The target was aminoglycoside 6-adenylyltransferase from Gracilibacillus.

Target sequence: MRTQKEMMQLILNFAEDDDRIRVVGMNGSRVNPQIIGDRFQDYDIVYLVTEMNSFIKNREWLDYFGERLIMQTPEDSELFPPSLGNWFSFLMQFTDGNRIDLMLVPIEELDQYMKNDSLTTILLDKDKRINNKPIPTEESHYLQIPTENQYLDACNEFWWVSTYVTKGLCRKEFLYAIDHIENVMQEEILRMMAWKVGCQYGFRVNLGKSYKFLEEYVSETEWKALQQMYNLSTYDDCWRVLFHMFAMYKELVVFVADSLQFQLPDYQHKVESYVRQLYDDGNRS

Starting minibinder sequence: MLSYEDRRKVRLYLRKRRRYSSRAAEILIVDSAFELFRERGIEVDEDGTLEEKLYRIRRVLRRYD

Folding the sequences together gives this model.
Amino acid sequence: MRTQKEMMQLILNFAEDDDRIRVVGMNGSRVNPQIIGDRFQDYDIVYLVTEMNSFIKNREWLDYFGERLIMQTPEDSELFPPSLGNWFSFLMQFTDGNRIDLMLVPIEELDQYMKNDSLTTILLDKDKRINNKPIPTEESHYLQIPTENQYLDACNEFWWVSTYVTKGLCRKEFLYAIDHIENVMQEEILRMMAWKVGCQYGFRVNLGKSYKFLEEYVSETEWKALQQMYNLSTYDDCWRVLFHMFAMYKELVVFVADSLQFQLPDYQHKVESYVRQLYDDGNRS
Amino acid sequence: MLSYEDRRKVRLYLRKRRRYSSRAAEILIVDSAFELFRERGIEVDEDGTLEEKLYRIRRVLRRYD
Repeated sequence: MRTQKEMMQLILNFAEDDDRIRVVGMNGSRVNPQIIGDRFQDYDIVYLVTEMNSFIKNREWLDYFGERLIMQTPEDSELFPPSLGNWFSFLMQFTDGNRIDLMLVPIEELDQYMKNDSLTTILLDKDKRINNKPIPTEESHYLQIPTENQYLDACNEFWWVSTYVTKGLCRKEFLYAIDHIENVMQEEILRMMAWKVGCQYGFRVNLGKSYKFLEEYVSETEWKALQQMYNLSTYDDCWRVLFHMFAMYKELVVFVADSLQFQLPDYQHKVESYVRQLYDDGNRS
Repeated sequence: MLSYEDRRKVRLYLRKRRRYSSRAAEILIVDSAFELFRERGIEVDEDGTLEEKLYRIRRVLRRYD
């Protein structure tokens, strides 16, 4: 497995030797001073370039970075439509276990690249275009304190969609019920847990993409309770998880409401009673 | 008004953004969904954090459940 020093030398040497590449940036966990490094950190590299299409039309230059196990070029995808505007990416997993996520950005969009991600560092600037190189911080990744309306909207979404799950389970529509549990109710639990963490630790906290650092901020009991909501193998499991999520959500809502001086929604008990009645009716012969 | 194909495209944008650690790339992808909304005459507040933008996109899609 090539070392970090070897990989960075490879990335920077390629850029120094190619006149089309004017600026090299790096993003992600490798630029975050708050992260303890490991063997799984990707190299999130940006080449700001003058001749975009020349890199895209002939891709043999990619072989310089090593032998690939697999590569994805999302802007080539027919199934997943192009969505990066003028940017183009090569997501490369190498056979030695290293990974480079390489983004090509037109040099004209340098300011846009630097503006919206506080975890940015500039490794190379051939034209001295950048007067004040960014110092990477977590600031753009911090939790945001909710307004009361955002909090009430989250409460309403959780409880409203619970009635979709209930109807799906009563109708024996397993995949319909799972879709609403996984894509809505679980997300609202995670959102409210994140707000609770913000209330406990202050909102200057980065929980990471997909809440990957959340376990570090919750008790072992809370973490085990959270993990249980993913045990969705059968209809009986789904009913049990639904009621488990009701209990979790009510506790989270009380904590956040007390901390931020927000109102409690007045419908939670009523919705839970409605759902319980439908469950009980379905289990009577 | 969003067609079935429009809604499918927006859901695929939300899935695609998860592939990137770059916040700037995620914002571009999310902004593609807002561009589609503008083309269809749907008024949505486009200002805010990535999480606020994602929330608003999901609310638009919810209208068609």

All structures and binding outcomes were computed predictions, with nothing measured in the lab.

## Mutant 1: R58→K

R58→K, in the binder's third helix, left predicted binding about the same. The arginine had sat near the like charge of target R191, whereas the lysine only grazed target E187. The position stayed positive, and the starting design remained the running best.

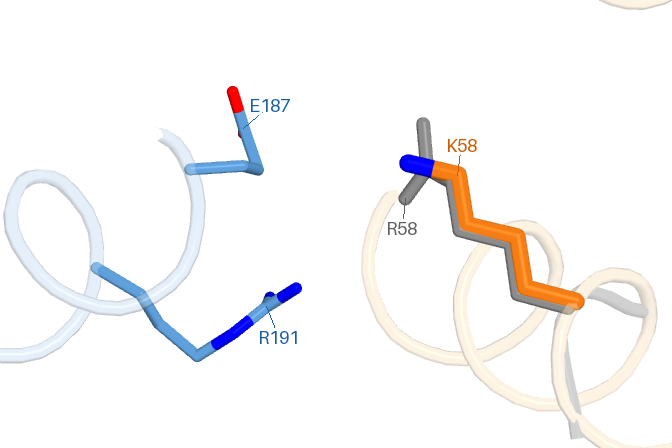
R58→K beside target E187 and R191, with the old side chain gray, the new one orange and target residues blue. Dashes in these pictures mark polar contacts in a single prediction; a bond that most other predictions lack is treated as absent in the text.

## Mutant 2: E26→H

E26→H, in the second helix, was predicted to impair binding and was dropped. The glutamate had formed a salt bridge with target K209, which a mostly neutral histidine would replace poorly. That explanation is an inference, since the mutant could not be placed reliably on the target.

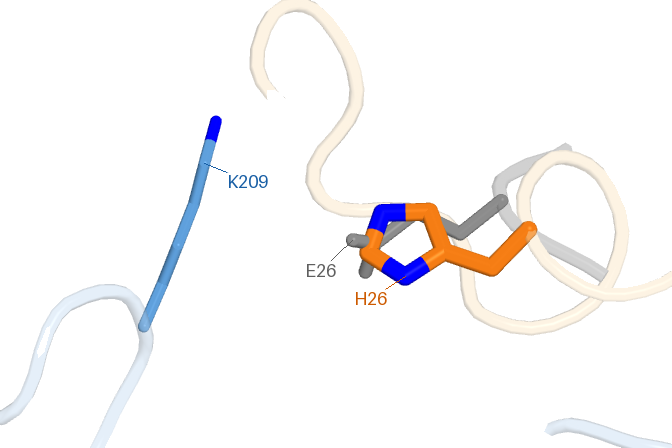
E26→H beside target K209.

## Mutant 3: R58→Q

With R58→Q, the modelled interaction was essentially unchanged. Glutamine removed the positive charge near target R191 but found no lasting partner. Elsewhere, binder Y20 gained a hydrogen bond to target E75, and binder K16 lost one to target S83. The apparent repulsion at position 58 probably cost little, and the change was not kept.

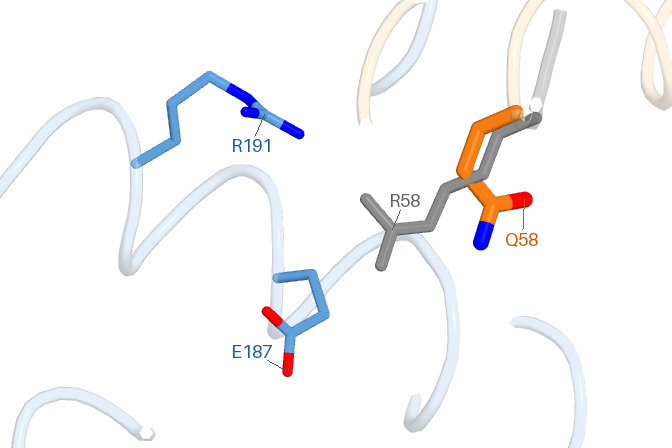
R58→Q with target E187 and R191.

## Mutant 4: R19→H/A24→R

R19→H/A24→R underperformed in silico and was discarded. Binder R19, in the first helix, had hydrogen-bonded to target Q72 and rested against target F80, while binder A24, in the second, lay against target W87. The mutant gave no trustworthy bound structure. Histidine may have lacked reach, or arginine may have crowded the tryptophan, but neither change was tested alone.

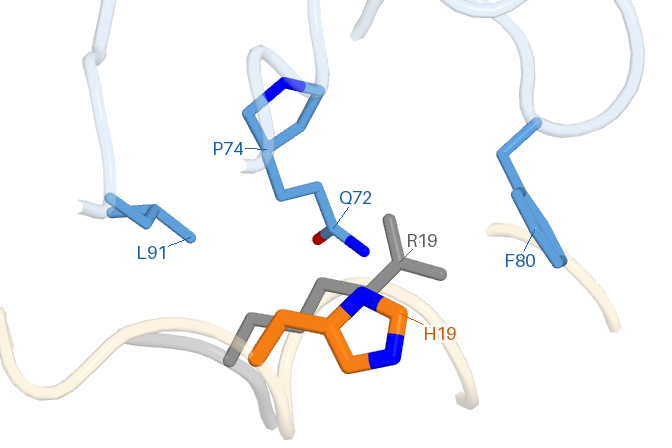
R19→H among target Q72, P74, F80 and L91.

## Mutant 5: R19→K

R19→K was predicted to improve binding and became the running best. Lysine preserved the hydrogen bond and close contact with target Q72, though not the contact with target F80. Binder S32 settled against target S83, and binder K16 lost its hydrogen bond to the backbone of target P74. The slimmer lysine tip may have fitted better, but these contacts do not clearly explain the gain.

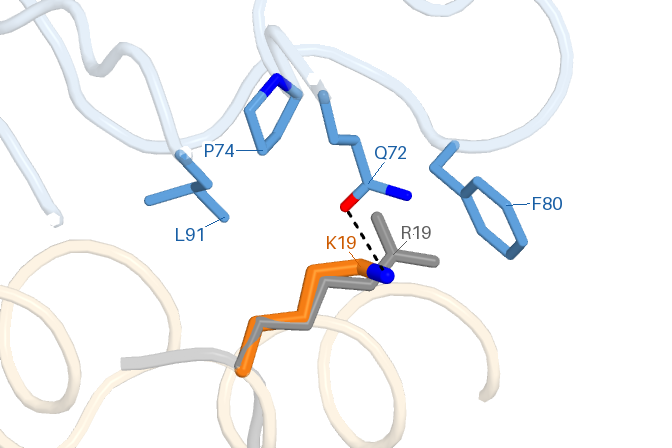
R19→K among target Q72, P74, F80 and L91.

## Mutant 6: S21→N/E52→P

S21→N/E52→P made no appreciable difference to predicted binding and was not retained. In the loop after the first helix, asparagine kept serine's hydrogen bond to target D44 and added packing against it. In the third helix, proline gave up glutamate's hydrogen bond to target Q150, and binder T49 lost touch with target Q144. The effects may have cancelled, or each may have been small.

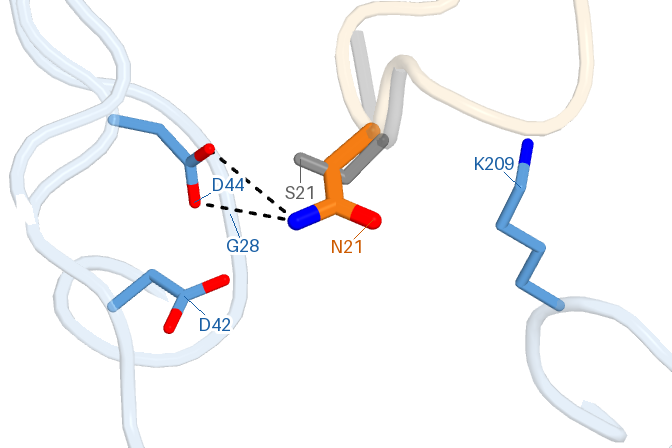
S21→N near target G28, D42, D44 and K209.

## Mutant 7: S22→N/R23→M

S22→N/R23→M strengthened the modelled interaction, and both changes were carried forward. Loop residue S22 had only brushed target D117, whereas the longer asparagine reached target N27 and hydrogen-bonded to it. At the start of the second helix, methionine kept the backbone hydrogen bond to target D117 and lay against target D117, S140 and H141, giving up arginine's bond to the S140 backbone. An uncharged, flexible chain apparently sufficed there, although either change could have supplied the gain.

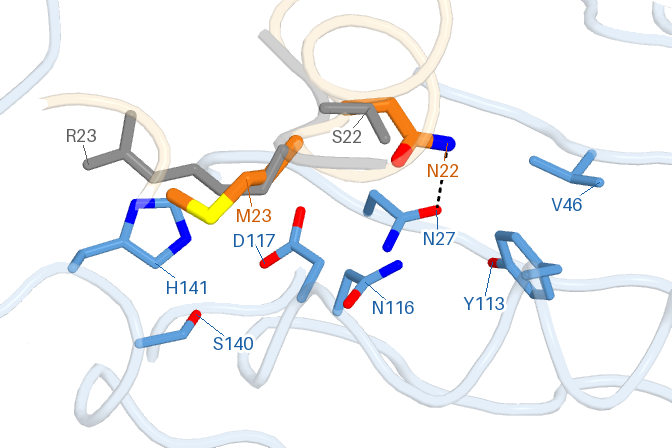
S22→N/R23→M with nearby target residues including N27, D117, S140 and H141.

## Mutant 8: R58→K

Tried again on the updated design, R58→K was neutral in silico. By now the arginine had no stable target contact, and lysine again only skimmed target E187. With little to lose or gain here, the running best stood.

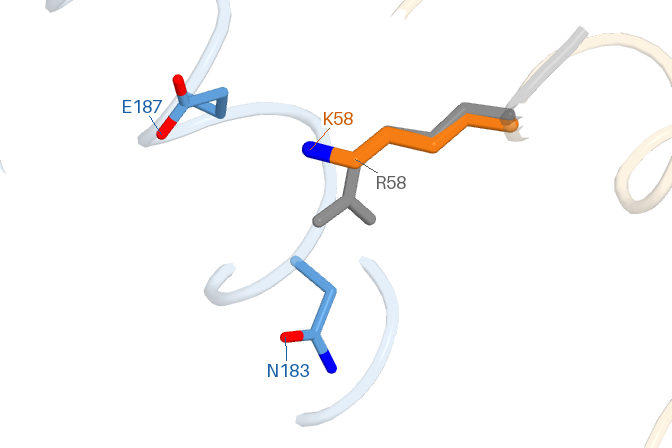
R58→K near target N183 and E187.

## Mutant 9: Y13→L/Y20→F/A24→G/R56→Q

Y13→L/Y20→F/A24→G/R56→Q was a better predicted binder and became the running best. Without its hydroxyl, loop residue 20 lost a hydrogen bond to target S89, but the ring nestled among target P74, L84 and M103, nonpolar neighbours suited to phenylalanine. Its backbone still bonded to target K209. In the first helix, L13 kept tyrosine's contact with target P81 but not S83. Glycine surrendered alanine's packing against target W87 and Y113, and position 56 had no steady partner before or after.

Binder K16 and K19 also came against target F80, binder L12 traded target P81 for L79, and binder S32 lost its hydrogen bond to the target S83 backbone. Better nonpolar packing is a plausible cause, but no single change can take the credit.

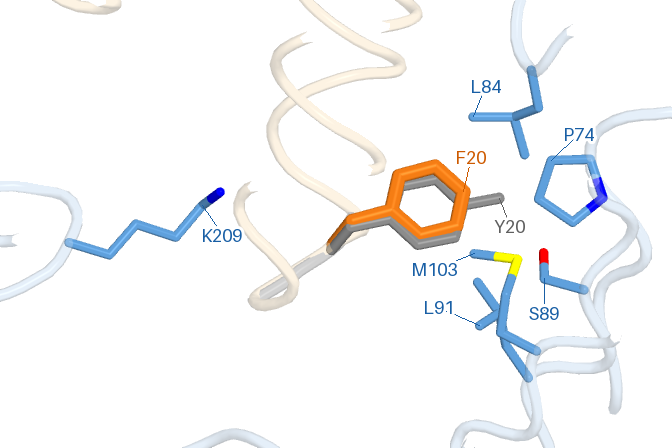
Y20→F among target P74, L84, S89, L91, M103 and K209.

## Mutant 10: E51→I

The E51→I mutant was predicted to bind worse and was set aside. This third-helix glutamate had formed a salt bridge with target R191, which isoleucine could not make and scarcely reached. Binder S32 regained its bond to the target S83 backbone. A nonpolar side chain probably suited this charged neighbourhood poorly.

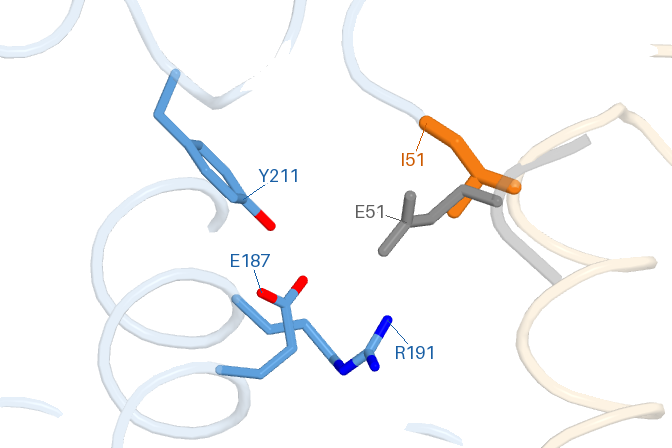
E51→I near target E187, R191 and Y211.

## Mutant 11: E52→D

E52→D outperformed the running best in silico and replaced it. The shorter acid lost its hydrogen bond to target Q150, retaining only glancing contact with target Q144 and Q150. New packing appeared between binder Y55 and target Q150, binder R58 and target R191, and binder F20 and target S89. Binder E51 lost its salt bridge to target R191, so that pair was not indispensable. The benefit seems to have been indirect, perhaps through a reseating of the third helix.

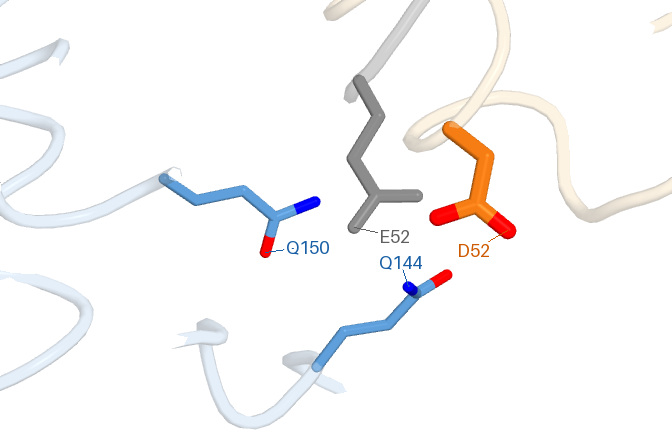
E52→D beside target Q144 and Q150.

## Mutant 12: K19→R/G24→A

K19→R/G24→A, which restored the starting residues at both positions, made the modelled interaction far weaker and was rejected. Arginine still hydrogen-bonded to target Q72 but lost lysine's packing against target Q72 and F80, while alanine regained contact with target W87. Binder L12, K16 and Y55 came away from target L79, F80 and Q150, respectively. The result agreed with the preference for lysine in mutant 5, though alanine's added methyl may also have disturbed the fit.

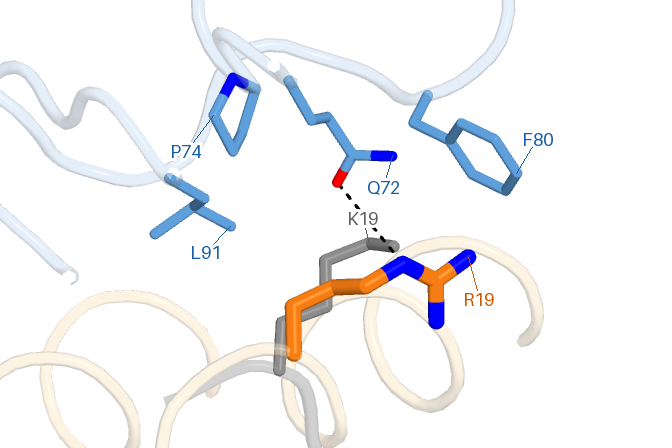
K19→R among target Q72, P74, F80 and L91.

## Mutant 13: Y55→R/D65→E

Y55→R/D65→E gave a poorer predicted binder and was not kept. In the third helix, arginine stayed against target Q150 but lost tyrosine's packing and hydrogen bond with target D153, forming no salt bridge despite the opposite charges. At the binder's C-terminus, glutamate escaped the like charge of target E157 and still touched target Y164, but the backbone hydrogen bond to that tyrosine disappeared.

Binder E51 recovered its salt bridge to target R191, while binder K19 and R58 lost packing with target F80 and R191, and binder R62 lost a hydrogen bond to target N156. The losses presumably dominated, and either change could have caused them.

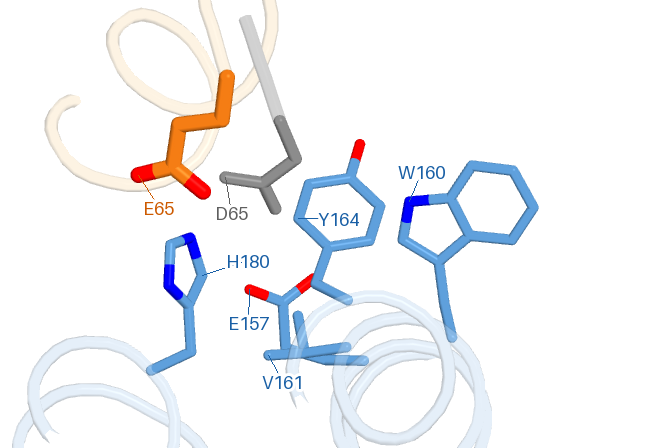
D65→E near target E157, W160, V161, Y164 and H180.

## Mutant 14: K19→L/S21→K/E51→H/Y55→E

K19→L/S21→K/E51→H/Y55→E was predicted to impair binding severely and was discarded. Leucine lay against target Q72 and P74 but lost the Q72 hydrogen bond and the contact with target F80. Lysine at 21 exchanged the hydrogen bond to target D44 for a salt bridge with target D42. Binder H51 and E55 hardly reached target R191, and tyrosine's contacts with target Q150 and D153 were gone.

Binder K9, L12 and K16 also lost packing along target L79 to P81. The new charge pairs, including binder R58 with target E188, apparently could not offset such widespread losses, whose individual causes remain unresolved.

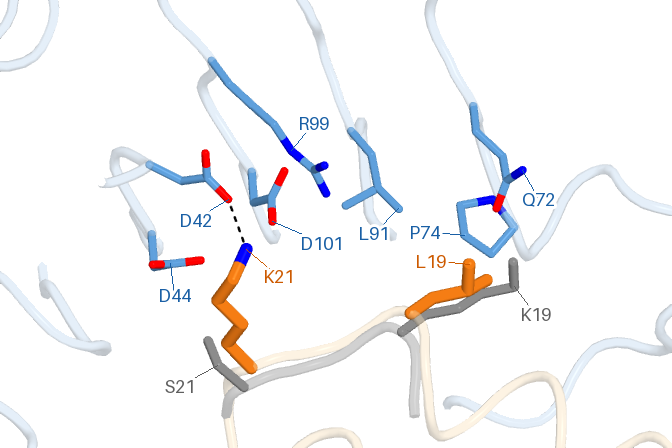
K19→L/S21→K with nearby target residues including D42, D44, Q72 and P74.

## Mutant 15: R17→A

R17→A, in the first helix, underperformed by a wide margin in silico, so arginine stayed. It had sat close to the like charge of target K209, and alanine removed that repulsion while gaining a backbone hydrogen bond to the lysine. However, binder L13 parted from target P81, and binder K16 and K19 from target F80. Arginine may have helped position the helix in a way its own contacts did not reveal.

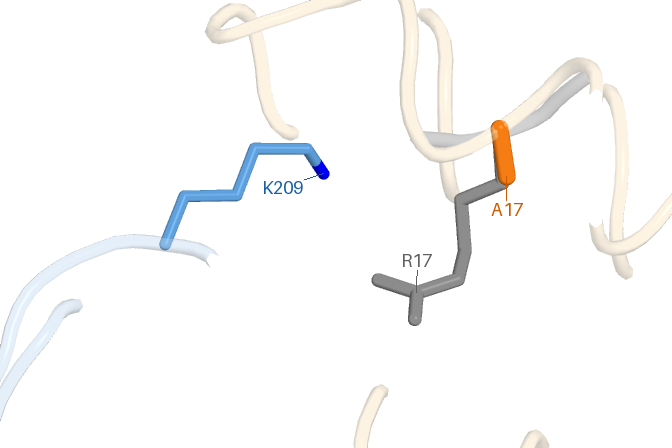
R17→A beside target K209.

## Mutant 16: I29→L

With I29→L, in the second helix, the design was predicted to bind far worse, and isoleucine was retained. Both isomers rested against target S83 and L84, so the local contacts do not explain the large drop. Binder F20 and R58 lost packing with target S89 and R191, while binder S32 and D52 gained hydrogen bonds to the target S83 backbone and Q150. The different branching may have shifted how the whole binder sat.

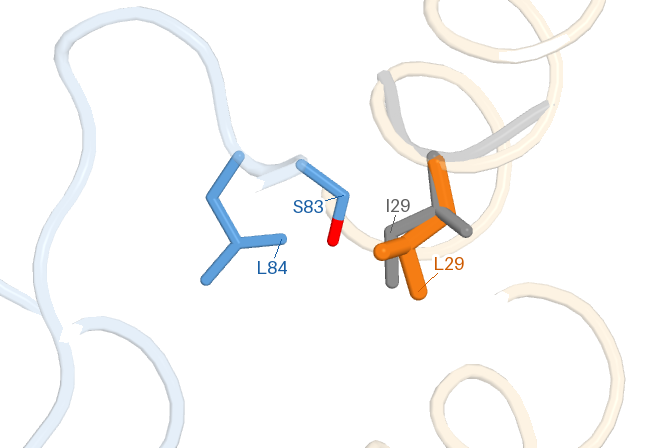
I29→L beside target S83 and L84.

## Overall best design

Mutant 11 was the overall best and a far better predicted binder than the start. It carried Y13→L/R19→K/Y20→F/S22→N/R23→M/A24→G/E52→D/R56→Q, and its interface was modelled with confidence.

Final sequence: MLSYEDRRKVRLLLRKRRKFSNMGAEILIVDSAFELFRERGIEVDEDGTLEDKLYQIRRVLRRYD

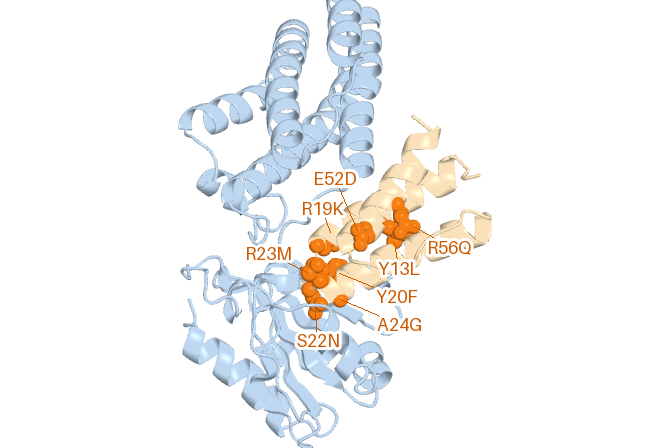
The final complex, with the target pale blue, the binder pale orange and side chains that differ from the start as orange spheres.

## What this target wants from a binder

The predictions favored a first helix lying closely along target L79, F80 and P81 through binder L12, L13, K16 and K19, with lysine preferred at 19 beside target Q72. In the following loop and helix, the favored design placed a nonpolar ring at 20 among target P74, L84 and M103, small polar residues at 21 and 22 facing target D44 and N27, methionine at 23 and glycine at 24, although these positions were only changed in combinations. Single changes supported an acid at 26 for target K209 and isoleucine at 29 against target S83 and L84.

Along the third helix, the predictions favored glutamate over isoleucine at 51 and the shorter acid at 52. The best design also kept Y55 against target Q150 and D153, and R59 and R62, which were never varied, paired with target D153 and E157. Position 58 tolerated lysine or glutamine in earlier designs.

The predictions argued against loosening the contacts with target F80, trimming binder R17 merely to relieve a like charge, or treating leucine as equivalent to isoleucine at 29. Combinations that enlarged residue 24 or put a charge at 55 also fared poorly in silico.